The target was a bacterial nucleotidyltransferase.

Target sequence: MPRDSRVYLEDILEATRKIASYTANLSKAAFLEDEKTFDAVVRNLEVIGEAVKKLPEDFRAQYPSMEWKKMAGLRDILIHEYFGLDSEIVWDIVKSKVPTLNQAVRAMLNQ

Starting minibinder sequence: MLERIKEVLEEIRKEQRARDKEIGRLLKEAKEAGDPAATAVVYAMMNIALDARNPLVDAEELADRVERGEAGEEAEEEQ

In silico complex, binder last:
Amino acid sequence: MPRDSRVYLEDILEATRKIASYTANLSKAAFLEDEKTFDAVVRNLEVIGEAVKKLPEDFRAQYPSMEWKKMAGLRDILIHEYFGLDSEIVWDIVKSKVPTLNQAVRAMLNQ
Amino acid sequence: MLERIKEVLEEIRKEQRARDKEIGRLLKEAKEAGDPAATAVVYAMMNIALDARNPLVDAEELADRVERGEAGEEAEEEQ
Repeated sequence: MPRDSRVYLEDILEATRKIASYTANLSKAAFLEDEKTFDAVVRNLEVIGEAVKKLPEDFRAQYPSMEWKKMAGLRDILIHEYFGLDSEIVWDIVKSKVPTLNQAVRAMLNQ
Repeated sequence: MLERIKEVLEEIRKEQRARDKEIGRLLKEAKEAGDPAATAVVYAMMNIALDARNPLVDAEELADRVERGEAGEEAEEEQ
């Protein structure tokens, strides 16, 4: 694995770990009312999106089941959520996507 | 000293929140008017506002780490 790919995968892994830590034991309502926590989650989702964009195309091609395009497009989703257009999408990503992404990236780093 | 720093960070957060609320109102107005050119400009403003929050989040995290006695690994290396 190229060193650059490993660095970006490690960024993704750490970002998913931080998100899980920040949102542990929070209800949806508590998360949406906590500005600092919400902003920290958004920040780390942006880190994920940027890291995915920097992964080499031939690396991403090795994992065709991964939703690379959706992850790269996280910023567009986040900007709409941040300005009150759809507050539920960030929570859904946190609860249904982040744990799976953490597990997948962990497996990639162990190969 | 850390209390004063955290007070300034809180002031910055309040200012950014007020600006972001204004941008949100502009977005609603532009969309209700059916004005795609205005909506595009507001979208650019939203991108600027989102980027501006990341340094604030990073600074808040660092201040929290310093308060817990966990921060300054980079600063301590400058000793």

All structures and outcomes described here were predicted computationally, and none was measured.

## Variant 1: E61Q

Relative to the starting design, E61Q was predicted to be neutral for binding. On binder helix 2, Glu61 had formed a salt bridge with target Lys18, whereas glutamine hydrogen-bonded to target Tyr22. One polar contact may have offset the other. The starting sequence remained the working design.

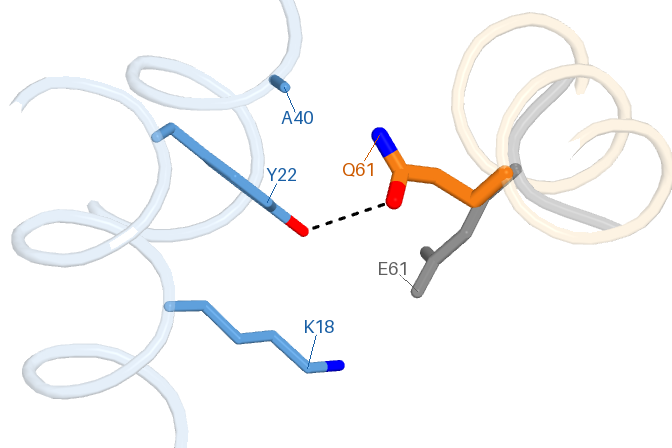
E61Q, with the old side chain in gray, the new one in orange, and target Lys18, Tyr22 and Ala40 in blue. Dashes in these pictures mark polar contacts in a single prediction; some don't hold up in repeat predictions, and the text doesn't count them.

## Variant 2: L50W

Grafting L50W onto the working design improved its predicted grip on the target. Leu50, on binder helix 2, had lain against target Glu46, Arg75, Ile79 and Tyr82. Tryptophan kept those neighbours, reached target Val42 and Leu78, and hydrogen-bonded to Glu46. The indole probably filled this largely hydrophobic site better while offering its NH to the carboxylate. Binder Asp20 also gained a hydrogen bond to target Tyr82. L50W was carried forward.

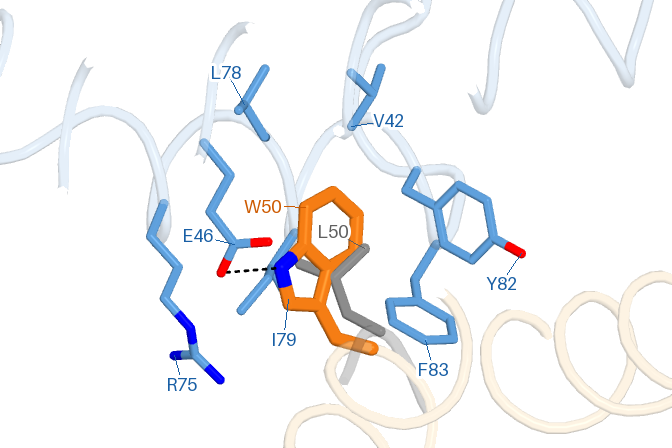
L50W among target Val42, Glu46, Arg75, Leu78, Ile79 and Tyr82.

## Variant 3: I23M

When I23M was applied, predicted binding went down. Both isoleucine and methionine touched target Phe83 from binder helix 1, but binder Leu27 lost contact with target Leu85. The stiffer, branched isoleucine may have supported the local packing better, and it was kept.

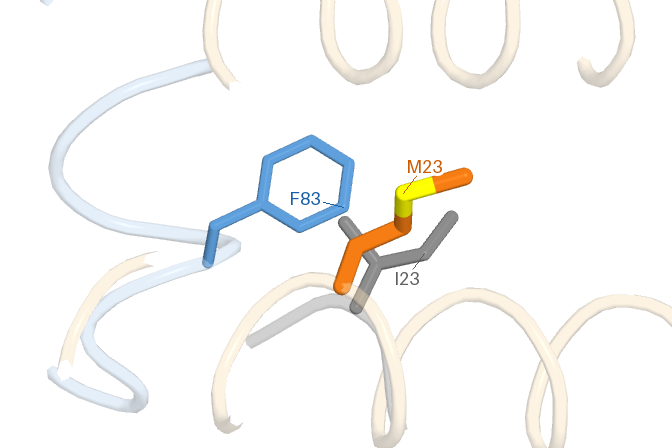
I23M beside target Phe83.

## Variant 4: L27F

In terms of modelled binding, L27F made the binder superior to the working design. Like leucine, the phenylalanine on binder helix 1 rested against Leu85 in a target loop. Binder Lys28 and Met46 now met Leu85 too, and Lys28 hydrogen-bonded to the backbone of target Gly84. The larger ring seemed to settle this region against the loop, although binder Met46 left target Ile79 and binder Trp50 left target Arg75. L27F joined the working design.

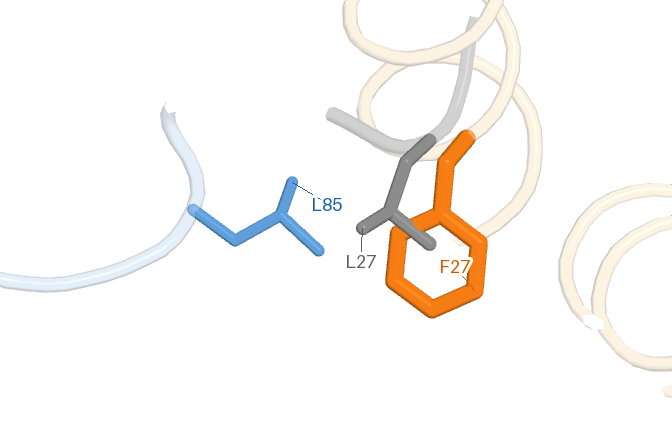
L27F beside target Leu85.

## Variant 5: N54Y

N54Y was computed to be detrimental to binding relative to the working design. Asn54, on binder helix 2, had touched target Arg43 and hydrogen-bonded to target Glu46. Tyrosine preserved both interactions and also leaned on Glu46, so the contacts did not explain the decline. Asn54 stayed.

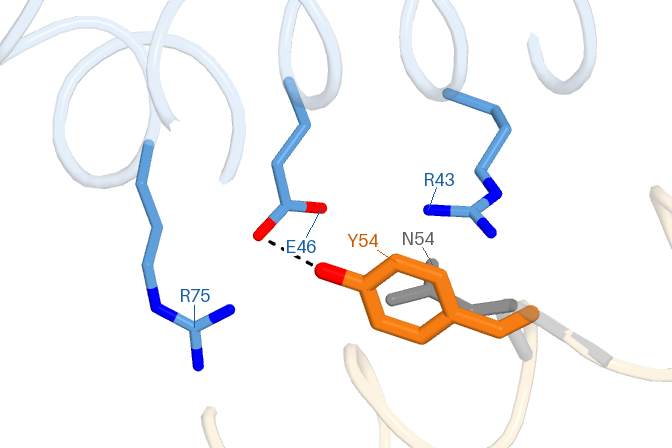
N54Y with target Arg43, Glu46 and Arg75.

## Variant 6: R17Y

Introducing R17Y loosened the working design's predicted grip. Arg17, on binder helix 1, had lain along target Glu35 and Tyr82 and formed a salt bridge with target Asp39. Tyrosine retained the packing but could not pair charges, and the bridge from binder Lys21 to Glu35 also disappeared. This acidic patch probably favored a cation, and Arg17 was retained.

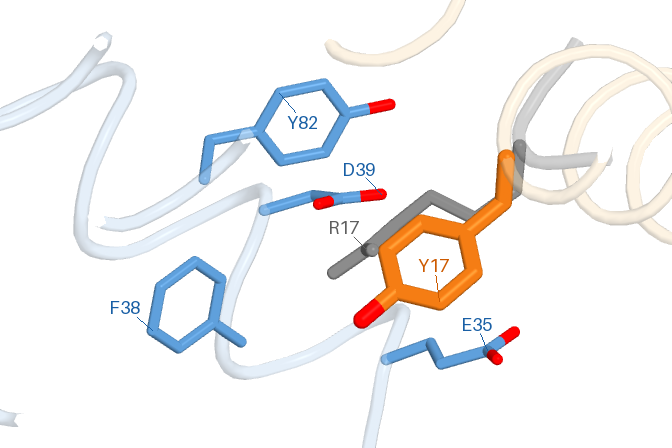
R17Y with target Glu35, Phe38, Asp39 and Tyr82.

## Variant 7: D20W

With D20W applied, computed binding fell sharply. Asp20, on binder helix 1, had contacted target Tyr82 and Phe83 and hydrogen-bonded to Tyr82. Tryptophan touched both rings but lost that bond. Binder Lys21 also lost its bridge to target Glu35, binder Phe27 its contact with target Leu85, and binder Lys28 its bond to target Gly84. The bulky ring may have unseated this stretch of helix. The mutation was dropped.

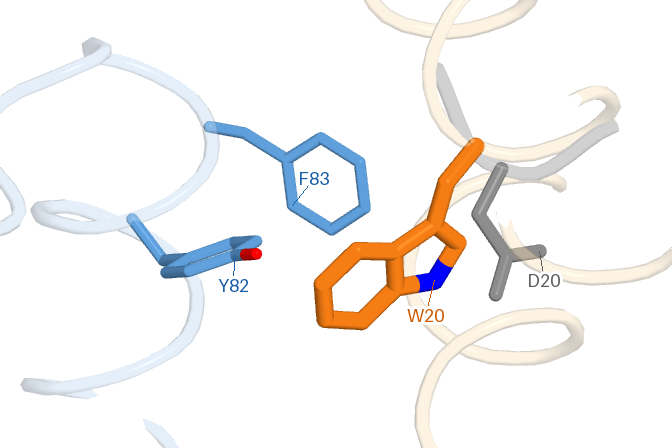
D20W beside target Tyr82 and Phe83.

## Variant 8: F27N

For predicted binding, F27N left the binder inferior to the working design. Binder Phe27 had rested on target Leu85, while asparagine only grazed target Phe83. Binder Lys28 also let go of target Gly84 and Leu85. A small polar side chain was presumably a poor partner for this hydrophobic surface, and Phe27 stayed.

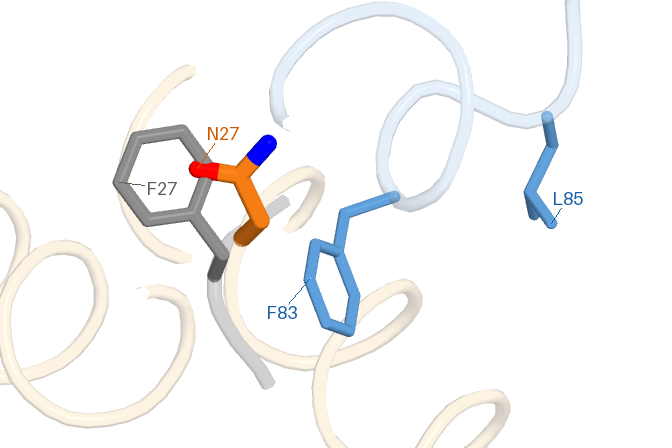
F27N with target Phe83 and Leu85.

## Variant 9: E61L

Against the working design, E61L was expected to be neutral for binding. Binder Glu61 had bridged to target Lys18 and, in this background, hydrogen-bonded to target Tyr22 and Asn44. Leucine exchanged these for a nonpolar contact with target Ala40. Together with E61Q, this suggested that the glutamate's polar network gave little net advantage. The working design was unchanged.

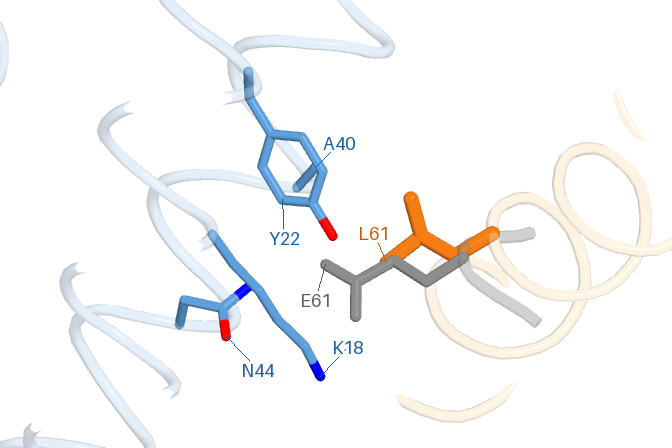
E61L with target Lys18, Tyr22, Ala40 and Asn44.

## Variant 10: R53K

Grafting R53K onto the working design tightened its modelled grip. Arg53, on binder helix 2, had touched target Tyr82 and hydrogen-bonded to the backbone of target Asp39. Lysine kept only the Tyr82 contact, while binder Arg13 gained a salt bridge to Asp39. The slimmer side chain may have eased crowding there, but the contacts did not clearly explain the gain. R53K was carried forward.

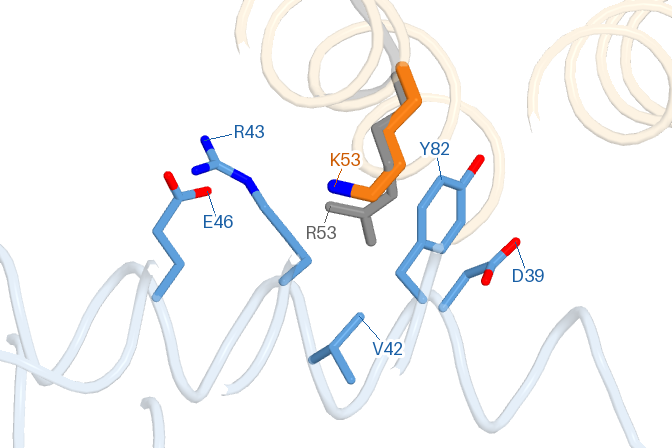
R53K among target Asp39, Val42, Arg43, Glu46 and Tyr82.

## Variant 11: K28L

When K28L was applied, predicted binding stayed about flat. Leucine, on binder helix 1, preserved the lysine's contact with target Leu85 but gave up its hydrogen bond to the target Gly84 backbone. That bond appeared dispensable while the packing remained. The working design kept Lys28.

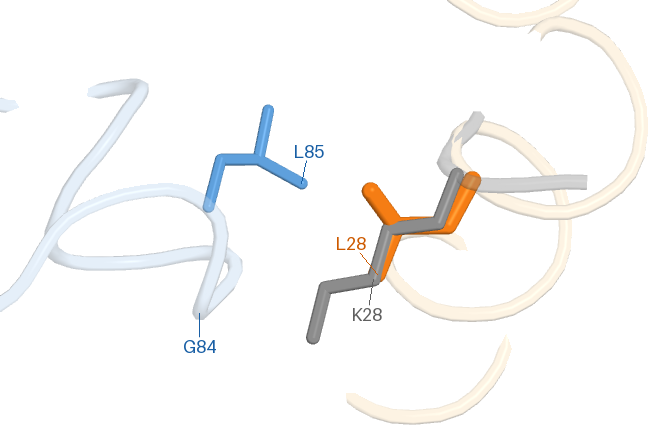
K28L beside target Gly84 and Leu85.

## Variant 12: R17M

In terms of computed binding, R17M made the binder inferior to the working design. Methionine still touched target Glu35 but lost the arginine's contact with target Tyr82 and its bridge to target Asp39. Binder Lys21 again parted from Glu35, and a new bridge from binder Lys53 to Asp39 did not make up the difference. Both uncharged replacements thus pointed to a role for the charge of Arg17, which stayed.

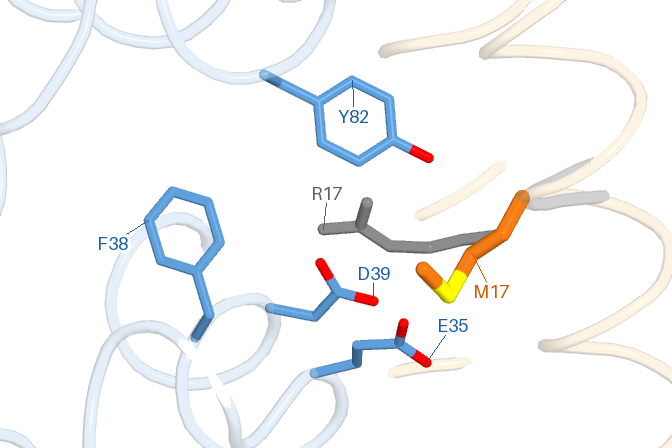
R17M with target Glu35, Phe38, Asp39 and Tyr82.

## Variant 13: M46A

M46A was predicted to be detrimental to binding compared with the working design. From binder helix 2, Met46 had spanned target Ile79, Phe83 and Leu85, whereas alanine reached only Phe83. The truncation probably left this hydrophobic patch underfilled, and it was not adopted.

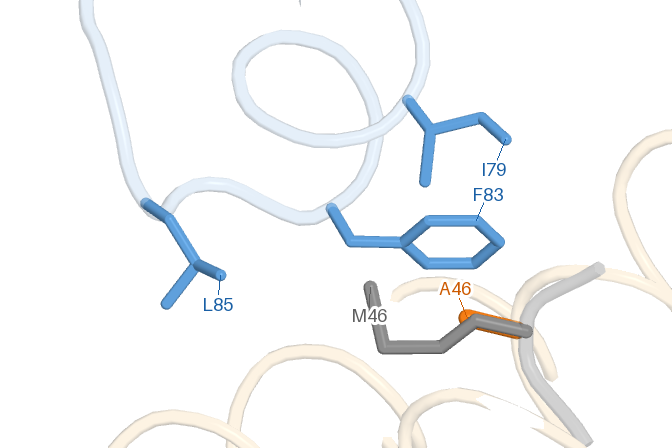
M46A with target Ile79, Phe83 and Leu85.

## Variant 14: Y43K

Adding Y43K to the working design left its predicted grip about the same. Tyr43, on binder helix 2, had hydrogen-bonded to target Asp76 and rested against target His80. Lysine found no lasting partner on the target, suggesting that those contacts contributed little. Tyr43 remained.

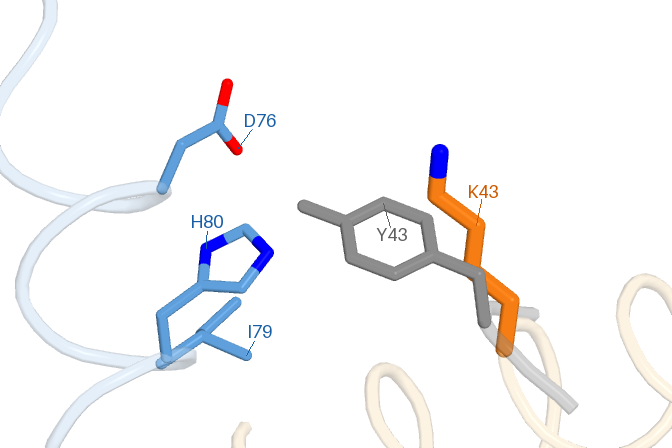
Y43K with target Asp76, Ile79 and His80.

## Variant 15: N54D

With N54D in place, modelled binding went down. At binder position 54, aspartate gained a salt bridge to target Arg43 but lost the hydrogen bond to target Glu46 and put a negative charge beside it. The repulsion and the missing donor probably outweighed the new bridge. Asn54 was kept.

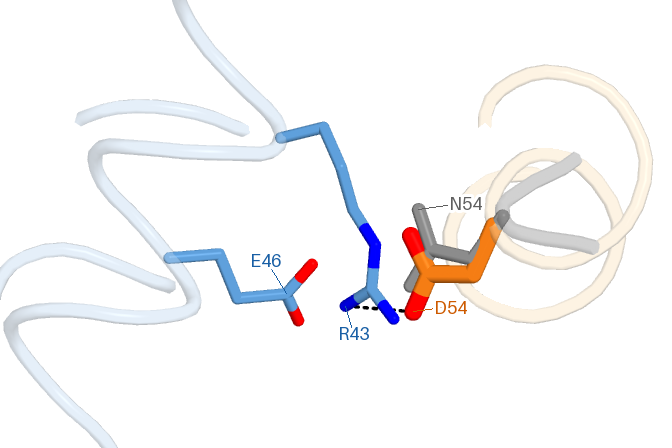
N54D beside target Arg43 and Glu46.

## Variant 16: Y43R

In expected binding, Y43R put the binder on par with the working design. Like lysine, arginine gave up the tyrosine's contacts with target Asp76 and His80 and formed no persistent replacement. Binder position 43 again looked tolerant, and the mutation was not carried forward.

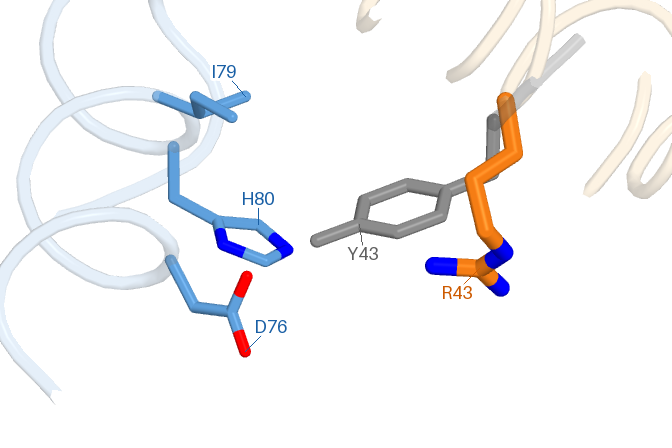
Y43R with target Asp76, Ile79 and His80.

## Variant 17: D20M

Relative to the working design, D20M was computed to be detrimental to binding. Methionine stayed against target Tyr82 and Phe83 but lacked the aspartate's hydrogen bond to Tyr82. Binder Arg17 and Ala49 also lost touch with Tyr82 and Phe83, respectively. As with tryptophan, a larger hydrophobic residue seemed unable to replace a compact hydrogen-bond acceptor. Asp20 stayed.

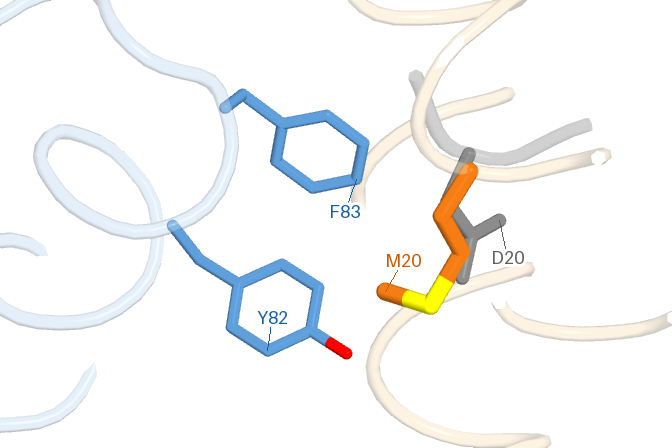
D20M beside target Tyr82 and Phe83.

## Final design

The best design combined L50W, L27F and R53K, and was predicted to bind far better than the starting sequence.

Final sequence: MLERIKEVLEEIRKEQRARDKEIGRLFKEAKEAGDPAATAVVYAMMNIAWDAKNPLVDAEELADRVERGEAGEEAEEEQ

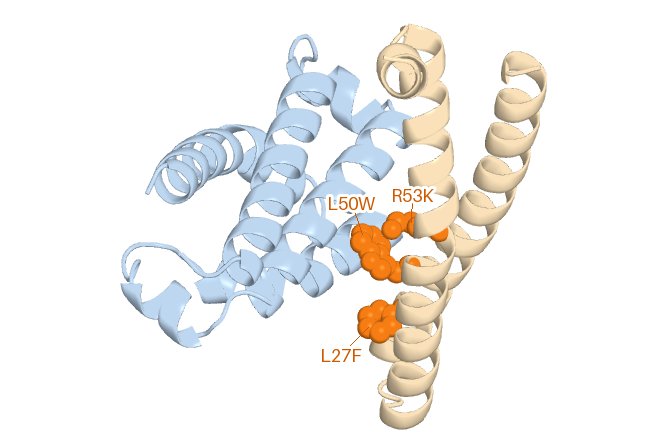
The final complex, with the target in pale blue, the binder in pale orange, and the side chains changed by L27F, L50W and R53K as orange spheres.

## What the target favored in a binder

The predictions favored hydrophobic coverage of the target surface around Ile79, Tyr82, Phe83 and Leu85. On the binder, this meant tryptophan at 50, which also bonded to target Glu46, phenylalanine at 27, a long nonpolar methionine at 46, and isoleucine rather than methionine at 23.

Around that core, they favored closely matched polar binder residues: Asp20 to accept a hydrogen bond from target Tyr82, Arg17 to face acidic target Glu35 and Asp39, a small neutral Asn54 beside target Arg43 and Glu46, and lysine over arginine at 53. Binder positions 28, 43 and 61 tolerated the replacements tried, even when hydrogen bonds or salt bridges were lost.

The predictions argued against large hydrophobic residues at binder position 20, especially tryptophan, uncharged residues at 17, a small polar residue at 27, truncation at 46, and either a bulky ring or a negative charge at 54.